# Fitting a minibinder to a HAD family hydrolase

How can a small helical protein hold a surface that mixes oily side chains, charges and exposed backbone? Nonpolar groups benefit from burial, while polar groups need new partners once water is displaced. A site on a HAD hydrolase family protein from Acidobacteriota poses this problem to a 71-residue minibinder.

Target sequence: MGLENLARIRAIVSDVDGVLTGGEIVVTESGENKTFNVRDGLGMSLFLKAGFQFALLSGRESKAVRLRARELGLGAVKVGRLDKETAFAEILSELNLEADQVAYIGDDLPDLAPIRLAGIGFCPANAVDEVRAAADYVIPVEGGRGVVRHVVEMILKSQNLWERCVAAFEPRGTVSAES

Starting binder: MRRRLTPEELAREAQRMFDEVLAEIEGADGEEAFRIYNEAARAIASGELRKAYGEERMVRLFDAALERMQQ

Predicted structure:
Amino acid sequence: MGLENLARIRAIVSDVDGVLTGGEIVVTESGENKTFNVRDGLGMSLFLKAGFQFALLSGRESKAVRLRARELGLGAVKVGRLDKETAFAEILSELNLEADQVAYIGDDLPDLAPIRLAGIGFCPANAVDEVRAAADYVIPVEGGRGVVRHVVEMILKSQNLWERCVAAFEPRGTVSAES
Amino acid sequence: MRRRLTPEELAREAQRMFDEVLAEIEGADGEEAFRIYNEAARAIASGELRKAYGEERMVRLFDAALERMQQ
């Protein structure tokens, strides 16, 4: 495991439940509701703006996931896909990337295959034991609490792109004063 | 077999482990710092010790490793 692998990354593929969410679902007469983290949302937007790709891979069918992906402009969305090894291969083909260019974030047993196949595997702090053992990095927060944001920041920092993202939010006319 | 640790004993153990891991991270280069962080994250990850250790400490260790990576 080496920091060189971070430099090769051009995309993130993420599980949803237990990563973007805390793993709880609310089942109502109108369907299932999910709670997403707004820091993850900005993280994904910044990642896309930096020229990277972002995809979601979920074992559950979900209108909420499709809506969130559309809102953020994500590249690929696979829902209702219990065989994540096959779905991961389809995502690689759709993104036109090799596995060693992709980071995968997962928290549960179906994520083991993508974690082992991806160039870098990540998991939240509360991932199941087997996934925490297989992932290359354990993120220090639980699912739903900014896991994706941490991964985005780590990758962008490793490629010297994070400060540029921050600079876009500084007051106009001051960008050159601090270099 | 050792009895279960009290909350106070767990808190002291969590602080001791945190202090040791942080010192090791701060003395390492970026690759080694993340290796040390990951070992700690896996070792602390379950049960009553994880609760006593706390998210804030884990975030601090992760941030320390990131700082070493950027040097």

All structures and outcomes here are computed, and none has been checked by experiment. Each variant is built on, and compared with, the working design, meaning the best so far. Swaps and positions always belong to the binder.

## Variant 1

Problem: Good or bad for predicted binding: R to D at position 50, E to T at 55 and L to G at 66?

Solution: Bad, by a wide margin. In the working design, R50 and E55 form salt bridges with target E142 and R145, and L66 touches target M154. The swaps remove all three side chains, but the variant cannot be placed reliably, so the cause is uncertain.

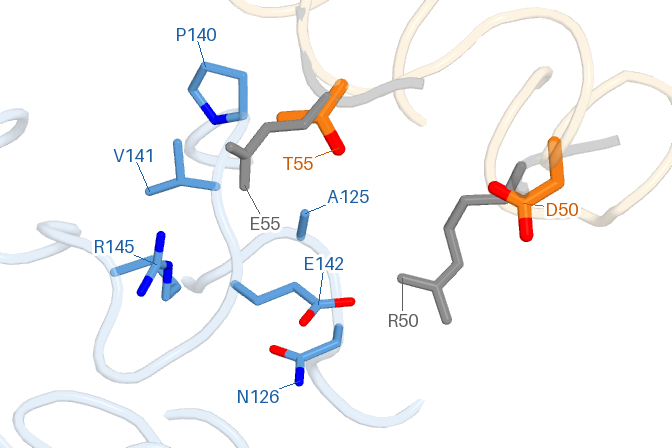
E to T at 55 and R to D at 50 near target E142 and R145, with old side chains gray, new ones orange and target residues blue. Only one of the repeated predictions is pictured each time, with dashes for its possible hydrogen bonds; the description keeps to bonds found in a majority of the models.

## Variant 2

Problem: Does F to L at position 62 strengthen or weaken the modelled complex?

Solution: It weakens it greatly. F62 rests against target I139, P140 and M154. Leucine may be too small for this nonpolar patch, though no trustworthy pose emerges to show it.

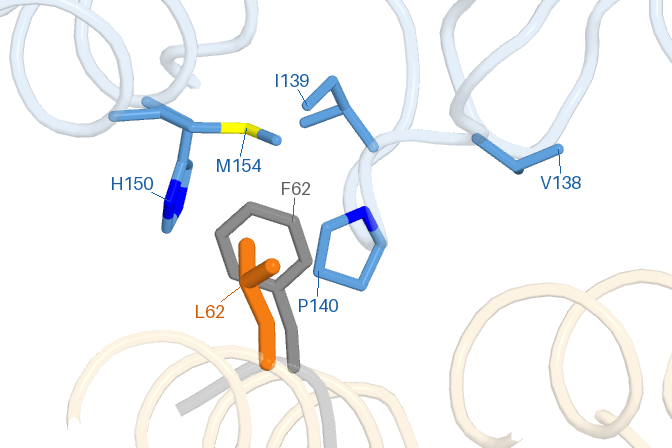
F to L at 62 near target I139, P140 and M154.

## Variant 3

Problem: Explain whether E to R at position 55 gains or loses predicted affinity.

Solution: It loses a great deal. Contact with target V141 survives, but the salt bridge to target R145 goes. Putting a positive charge near that arginine probably adds to the cost.

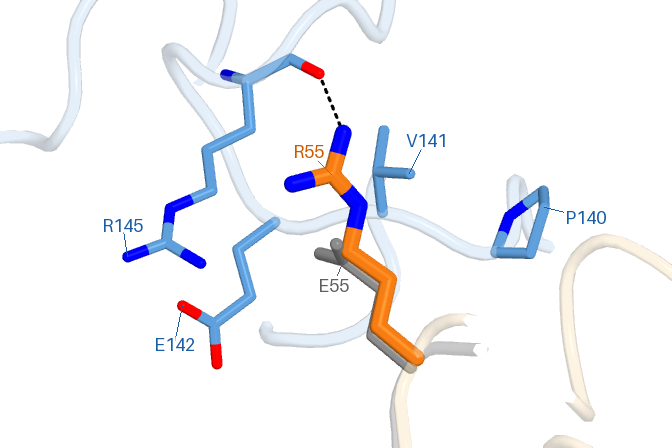
E to R at 55 near target V141 and R145.

## Variant 4

Problem: Could R to Y at position 42 cost the binder some of its predicted grip?

Solution: Yes, the grip loosens. R42, on helix 2, hydrogen-bonds to the backbone of target R132 and A135. Tyrosine merely leans on R132, suggesting that a ring cannot replace arginine's hydrogen-bond donors.

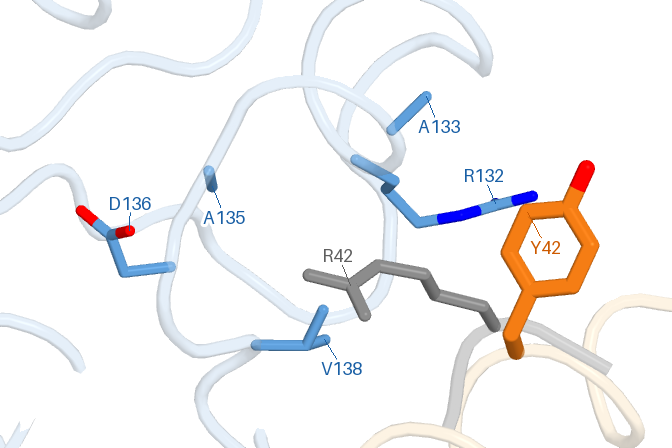
R to Y at 42 near target R132 and A135.

## Variant 5

Problem: State how M to Y at position 69 alters the predicted interaction.

Solution: It is sharply diminished. M69 nestles among target L3, K157 and S158. A rigid ring may not fit where flexible methionine does, but the variant's placement is too uncertain to tell.

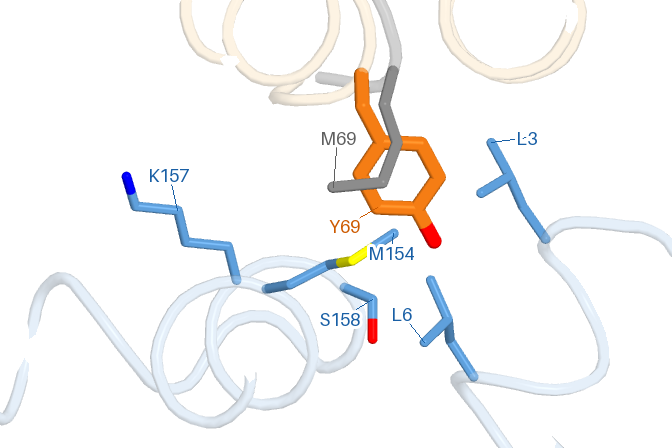
M to Y at 69 near target L3, K157 and S158.

## Variant 6

Problem: Is G to D at position 30 good or bad for predicted binding?

Solution: Neither. Glycine only grazes target L3, while aspartate makes fuller contact, and binder F34 now reaches L3 too. Extra contact need not bring a benefit, and G30 stays.

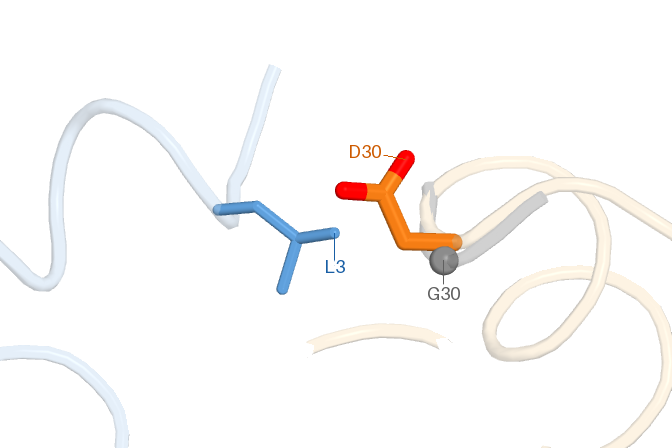
G to D at 30 beside target L3.

## Variant 7

Problem: Does Y to F at position 37 strengthen or weaken the computed complex?

Solution: It weakens it severely. The ring still meets target P140, but loses both its contact with target V138 and the hydrogen bond to that residue's backbone. Only a hydroxyl is removed, so that group appears to anchor helix 2.

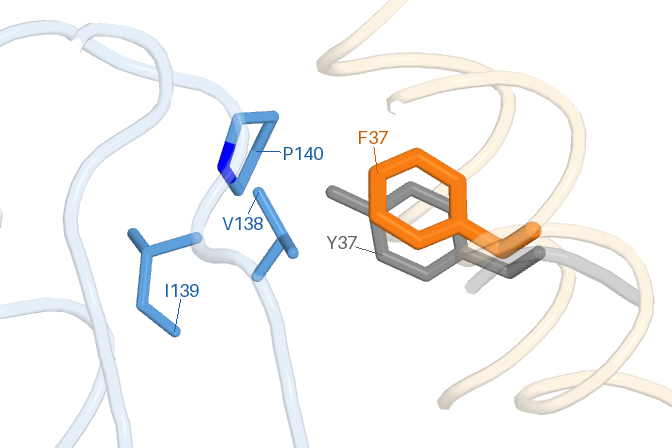
Y to F at 37 near target V138 and P140.

## Variant 8

Problem: Is predicted affinity gained or lost with F to R at position 34, A to P at 45, F to W at 62 and M to E at 69?

Solution: It is lost. W62 adds contacts with target Y137 and H150. However, R34 gives up target M154, P45 leaves target R132, and E69 retains only target L3. A combined loss like this could conceal a useful swap.

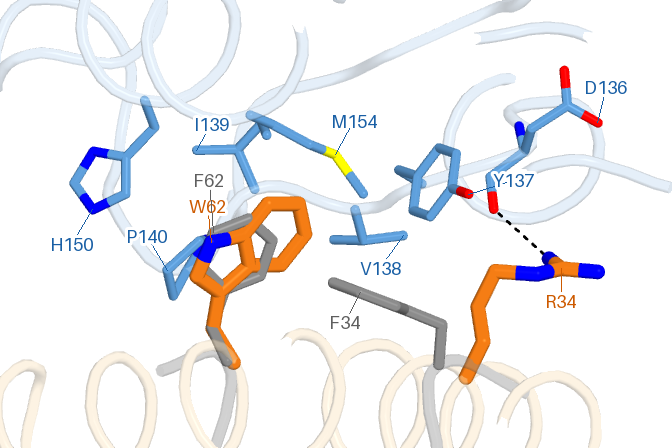
F to W at 62 and F to R at 34 near target Y137, H150 and M154.

## Variant 9

Problem: Could A to G at position 45 loosen the modelled grip?

Solution: No, it tightens, and G45 enters the working design. This loop position now only brushes target R132, while binder R50 gains a hydrogen bond to the backbone of target P140. The loop may settle differently, though the contacts do not establish the cause.

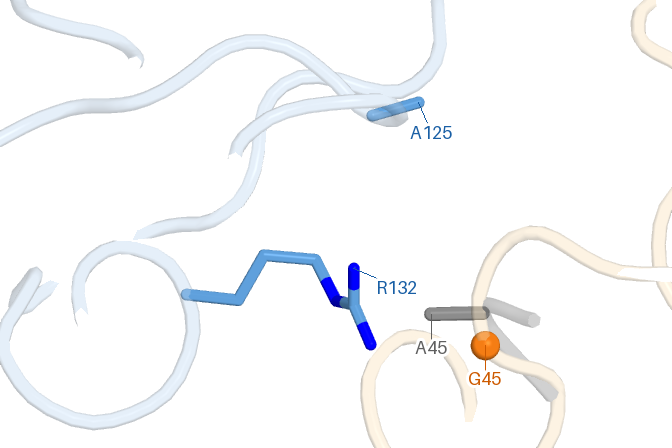
A to G at 45 near target A125 and R132.

## Variant 10

Problem: State how V to I at position 59, F to W at 62 and L to M at 66 alter the predicted interaction.

Solution: It is enhanced, and all three swaps carry forward. Each keeps its contacts and adds one: I59 reaches target V141, W62 target H150, and M66 target K157. Helix 4 seems to cover the surface more fully, but no single swap can take the credit.

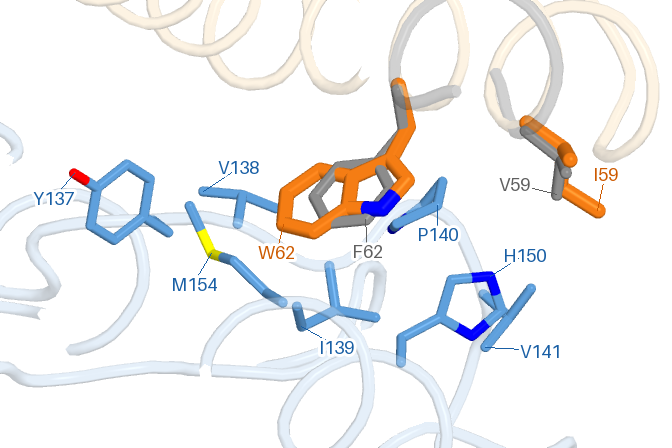
F to W at 62 and V to I at 59 near target P140, V141, H150 and M154.

## Variant 11

Problem: Good or bad for modelled binding: A to M at position 65?

Solution: Very bad. Neither side chain holds a lasting contact with the target, yet binder Y37 loses its packing against target V138, and binder M69 leaves target M154. The added bulk may disturb the binder's own helices.

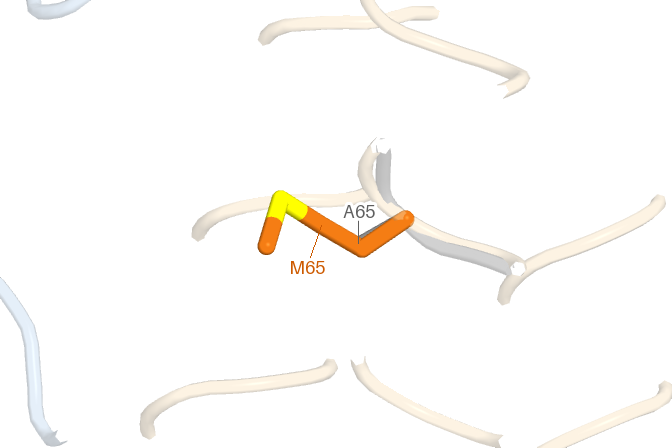
A to M at 65, with no target residue close enough to draw.

## Variant 12

Problem: Do F to V at position 34, M to R at 58 and Q to L at 70 strengthen or weaken the predicted complex?

Solution: They weaken it. R58 adds contact with target A125 and a hydrogen bond to the backbone of target P140, while L70 adds target S158. The smaller V34 loses target M154, which may outweigh those gains.

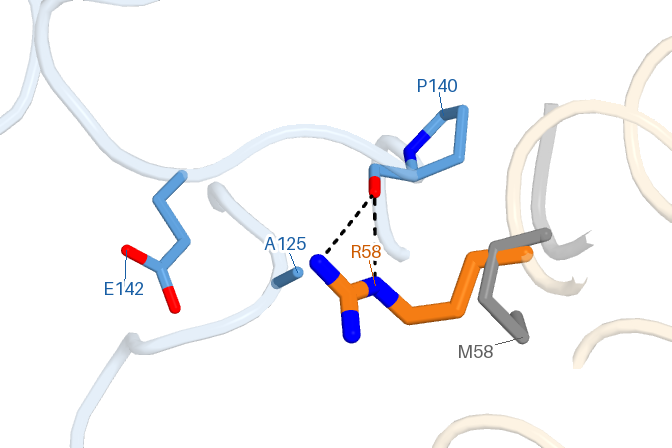
M to R at 58 near target A125, P140 and E142.

## Variant 13

Problem: Explain whether predicted affinity rises or falls with E to L at position 31, E to D at 55, M to Q at 66 and Q to E at 70.

Solution: It falls steeply. L31 removes a charge clash with target E4, E70 pairs with target K157, and D55 keeps the bridge to target R145. But positions 31, 55 and 66 lose target G2, V141 and M154, respectively. Better charge pairing apparently cannot offset the lost packing.

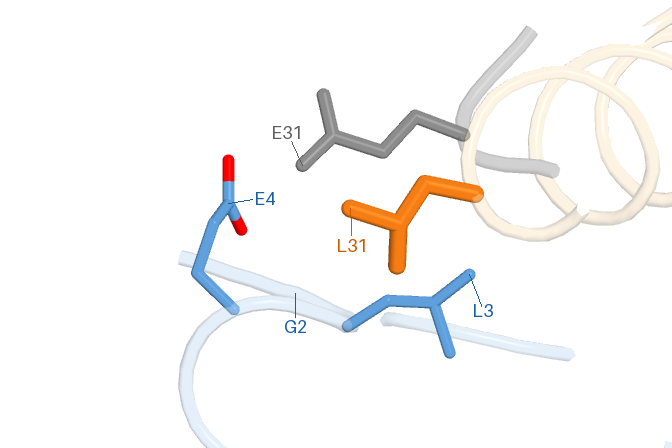
E to L at 31 near target G2, L3 and E4.

## Variant 14

Problem: Could Q to R at position 15, E to D at 55, W to F at 62 and Q to N at 70 cost some predicted grip?

Solution: Yes, much of it. Position 15 makes no stable target contact either way. The other swaps shrink side chains: D55 loses target V141, F62 target H150, and N70 target K157. Similar chemistry may not suffice without the same reach.

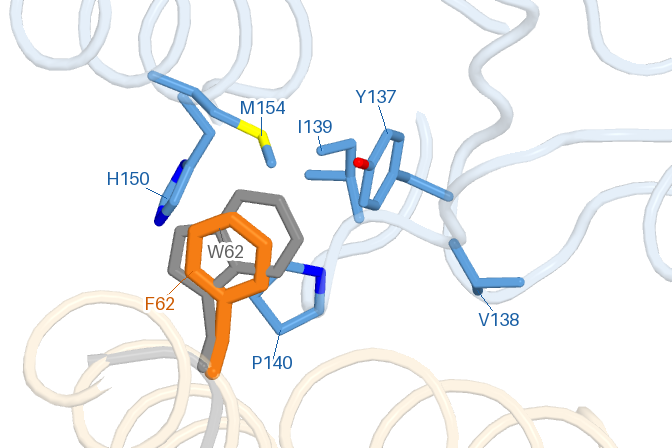
W to F at 62 near target P140, H150 and M154.

## Variant 15

Problem: State how F to I at position 34, N to L at 38, R to H at 42 and I to K at 59 alter the computed interaction.

Solution: It is greatly diminished. Leucine cannot reproduce N38's hydrogen bonds to the backbone of target D136 and V138, histidine lacks R42's length, and lysine brings charge toward target P140 and V141. With no dependable pose, these remain possible explanations only.

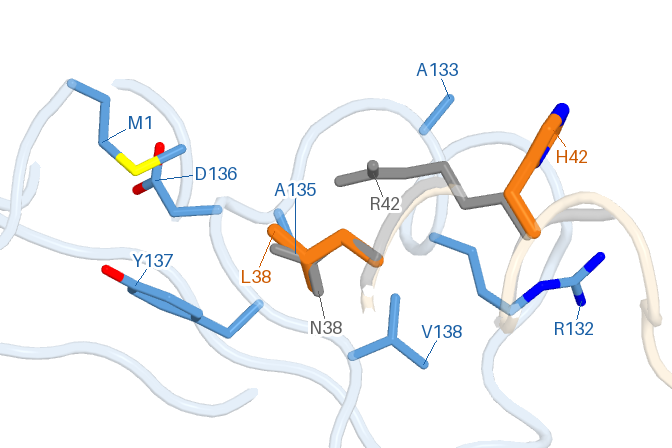
N to L at 38 and R to H at 42, laid onto the working design's pose near target R132, A135, D136 and V138.

## Variant 16

Problem: Good or bad for predicted binding: F to V at position 34, I to L at 36 and M to R at 58?

Solution: Decidedly bad. As in variant 12, V34 loses target M154 while R58 bonds to the backbone of target P140. Binder R50 loses its own bond there, hinting at competition. Position 36 stays off the interface, and the separate effects remain unknown.

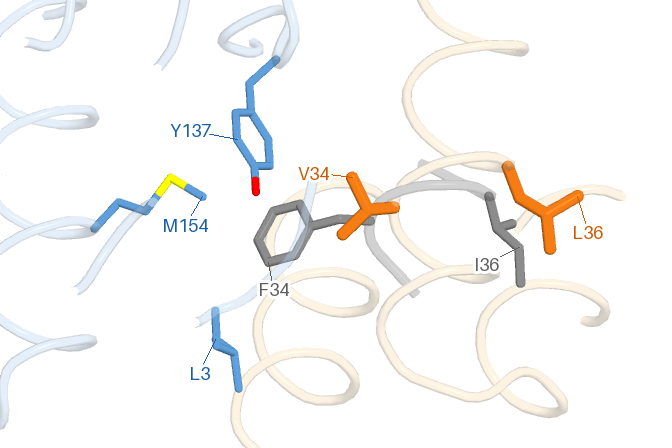
F to V at 34 and I to L at 36 with target L3, Y137 and M154.

## Variant 17

Problem: Do A to P at position 23, E to D at 39, Y to F at 53 and Q to L at 70 strengthen or weaken the modelled complex?

Solution: They strengthen it, and all four join the working design. Only position 70 steadily touches the target, at K157, before and after. Elsewhere, binder E31 trades its clash with target E4 for a hydrogen bond to the backbone of target G2, and binder M69 reaches target L6. The benefit may therefore be indirect.

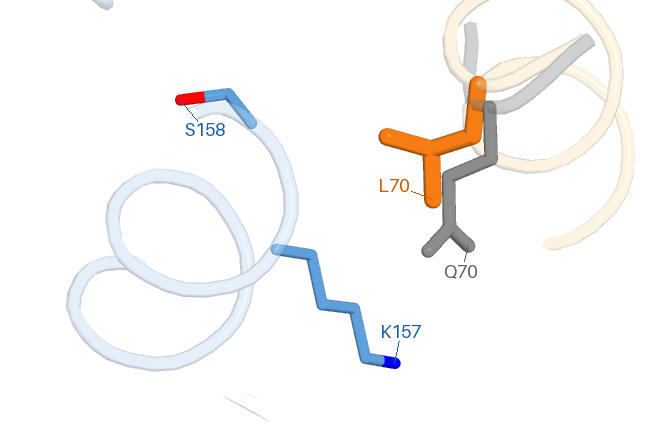
Q to L at 70 near target K157 and S158.

## Variant 18

Problem: Does G to M at position 45 gain or lose predicted affinity?

Solution: Neither; it is roughly conserved, and G45 stays. Methionine settles against target A125 and R132, while binder R50 loses its bond to target P140. The changes may cancel, so small size alone does not explain glycine's earlier gain.

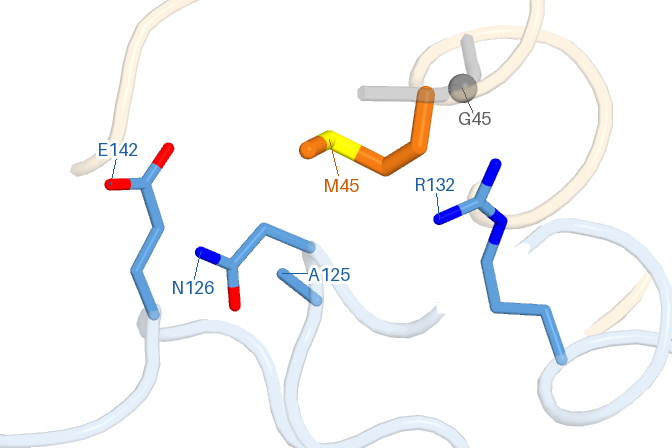
G to M at 45 near target A125 and R132.

## What this target wants

Variant 17 is the best overall. Combining the swaps of variants 9, 10 and 17, it has a confidently modelled interface and is predicted to bind far better than the start.

Final binder: MRRRLTPEELAREAQRMFDEVLPEIEGADGEEAFRIYNDAARAIGSGELRKAFGEERMIRLWDAAMERMLQ

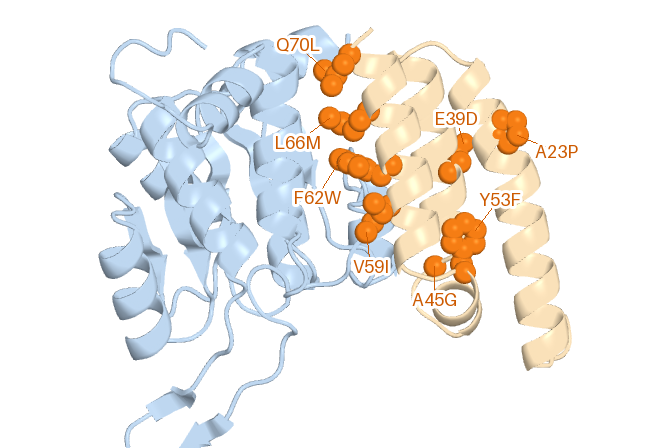
The final complex, with the target pale blue, the binder pale orange and side chains that differ from the start as orange spheres.

On helix 2, the predictions favor side chains that hydrogen-bond to the target's backbone between R132 and V138: Y37 with its hydroxyl, R42 and probably N38. F34 covers target Y137 and M154, although its replacements are tried only alongside other swaps.

On helix 4, they favor a large aromatic at 62, with W in the best combination, flanked by nonpolar I59, M66 and M69. Position 55 appears to need glutamate's charge and length to meet both target R145 and V141, while nearby R50 pairs with target E142. Loop position 45 accepts G or M.

The predictions argue against leucine at 62, positive charge at 55, tyrosine at 42 or 69, and extra bulk at 65. They also caution against giving up nonpolar coverage or backbone hydrogen bonds simply to add contacts elsewhere.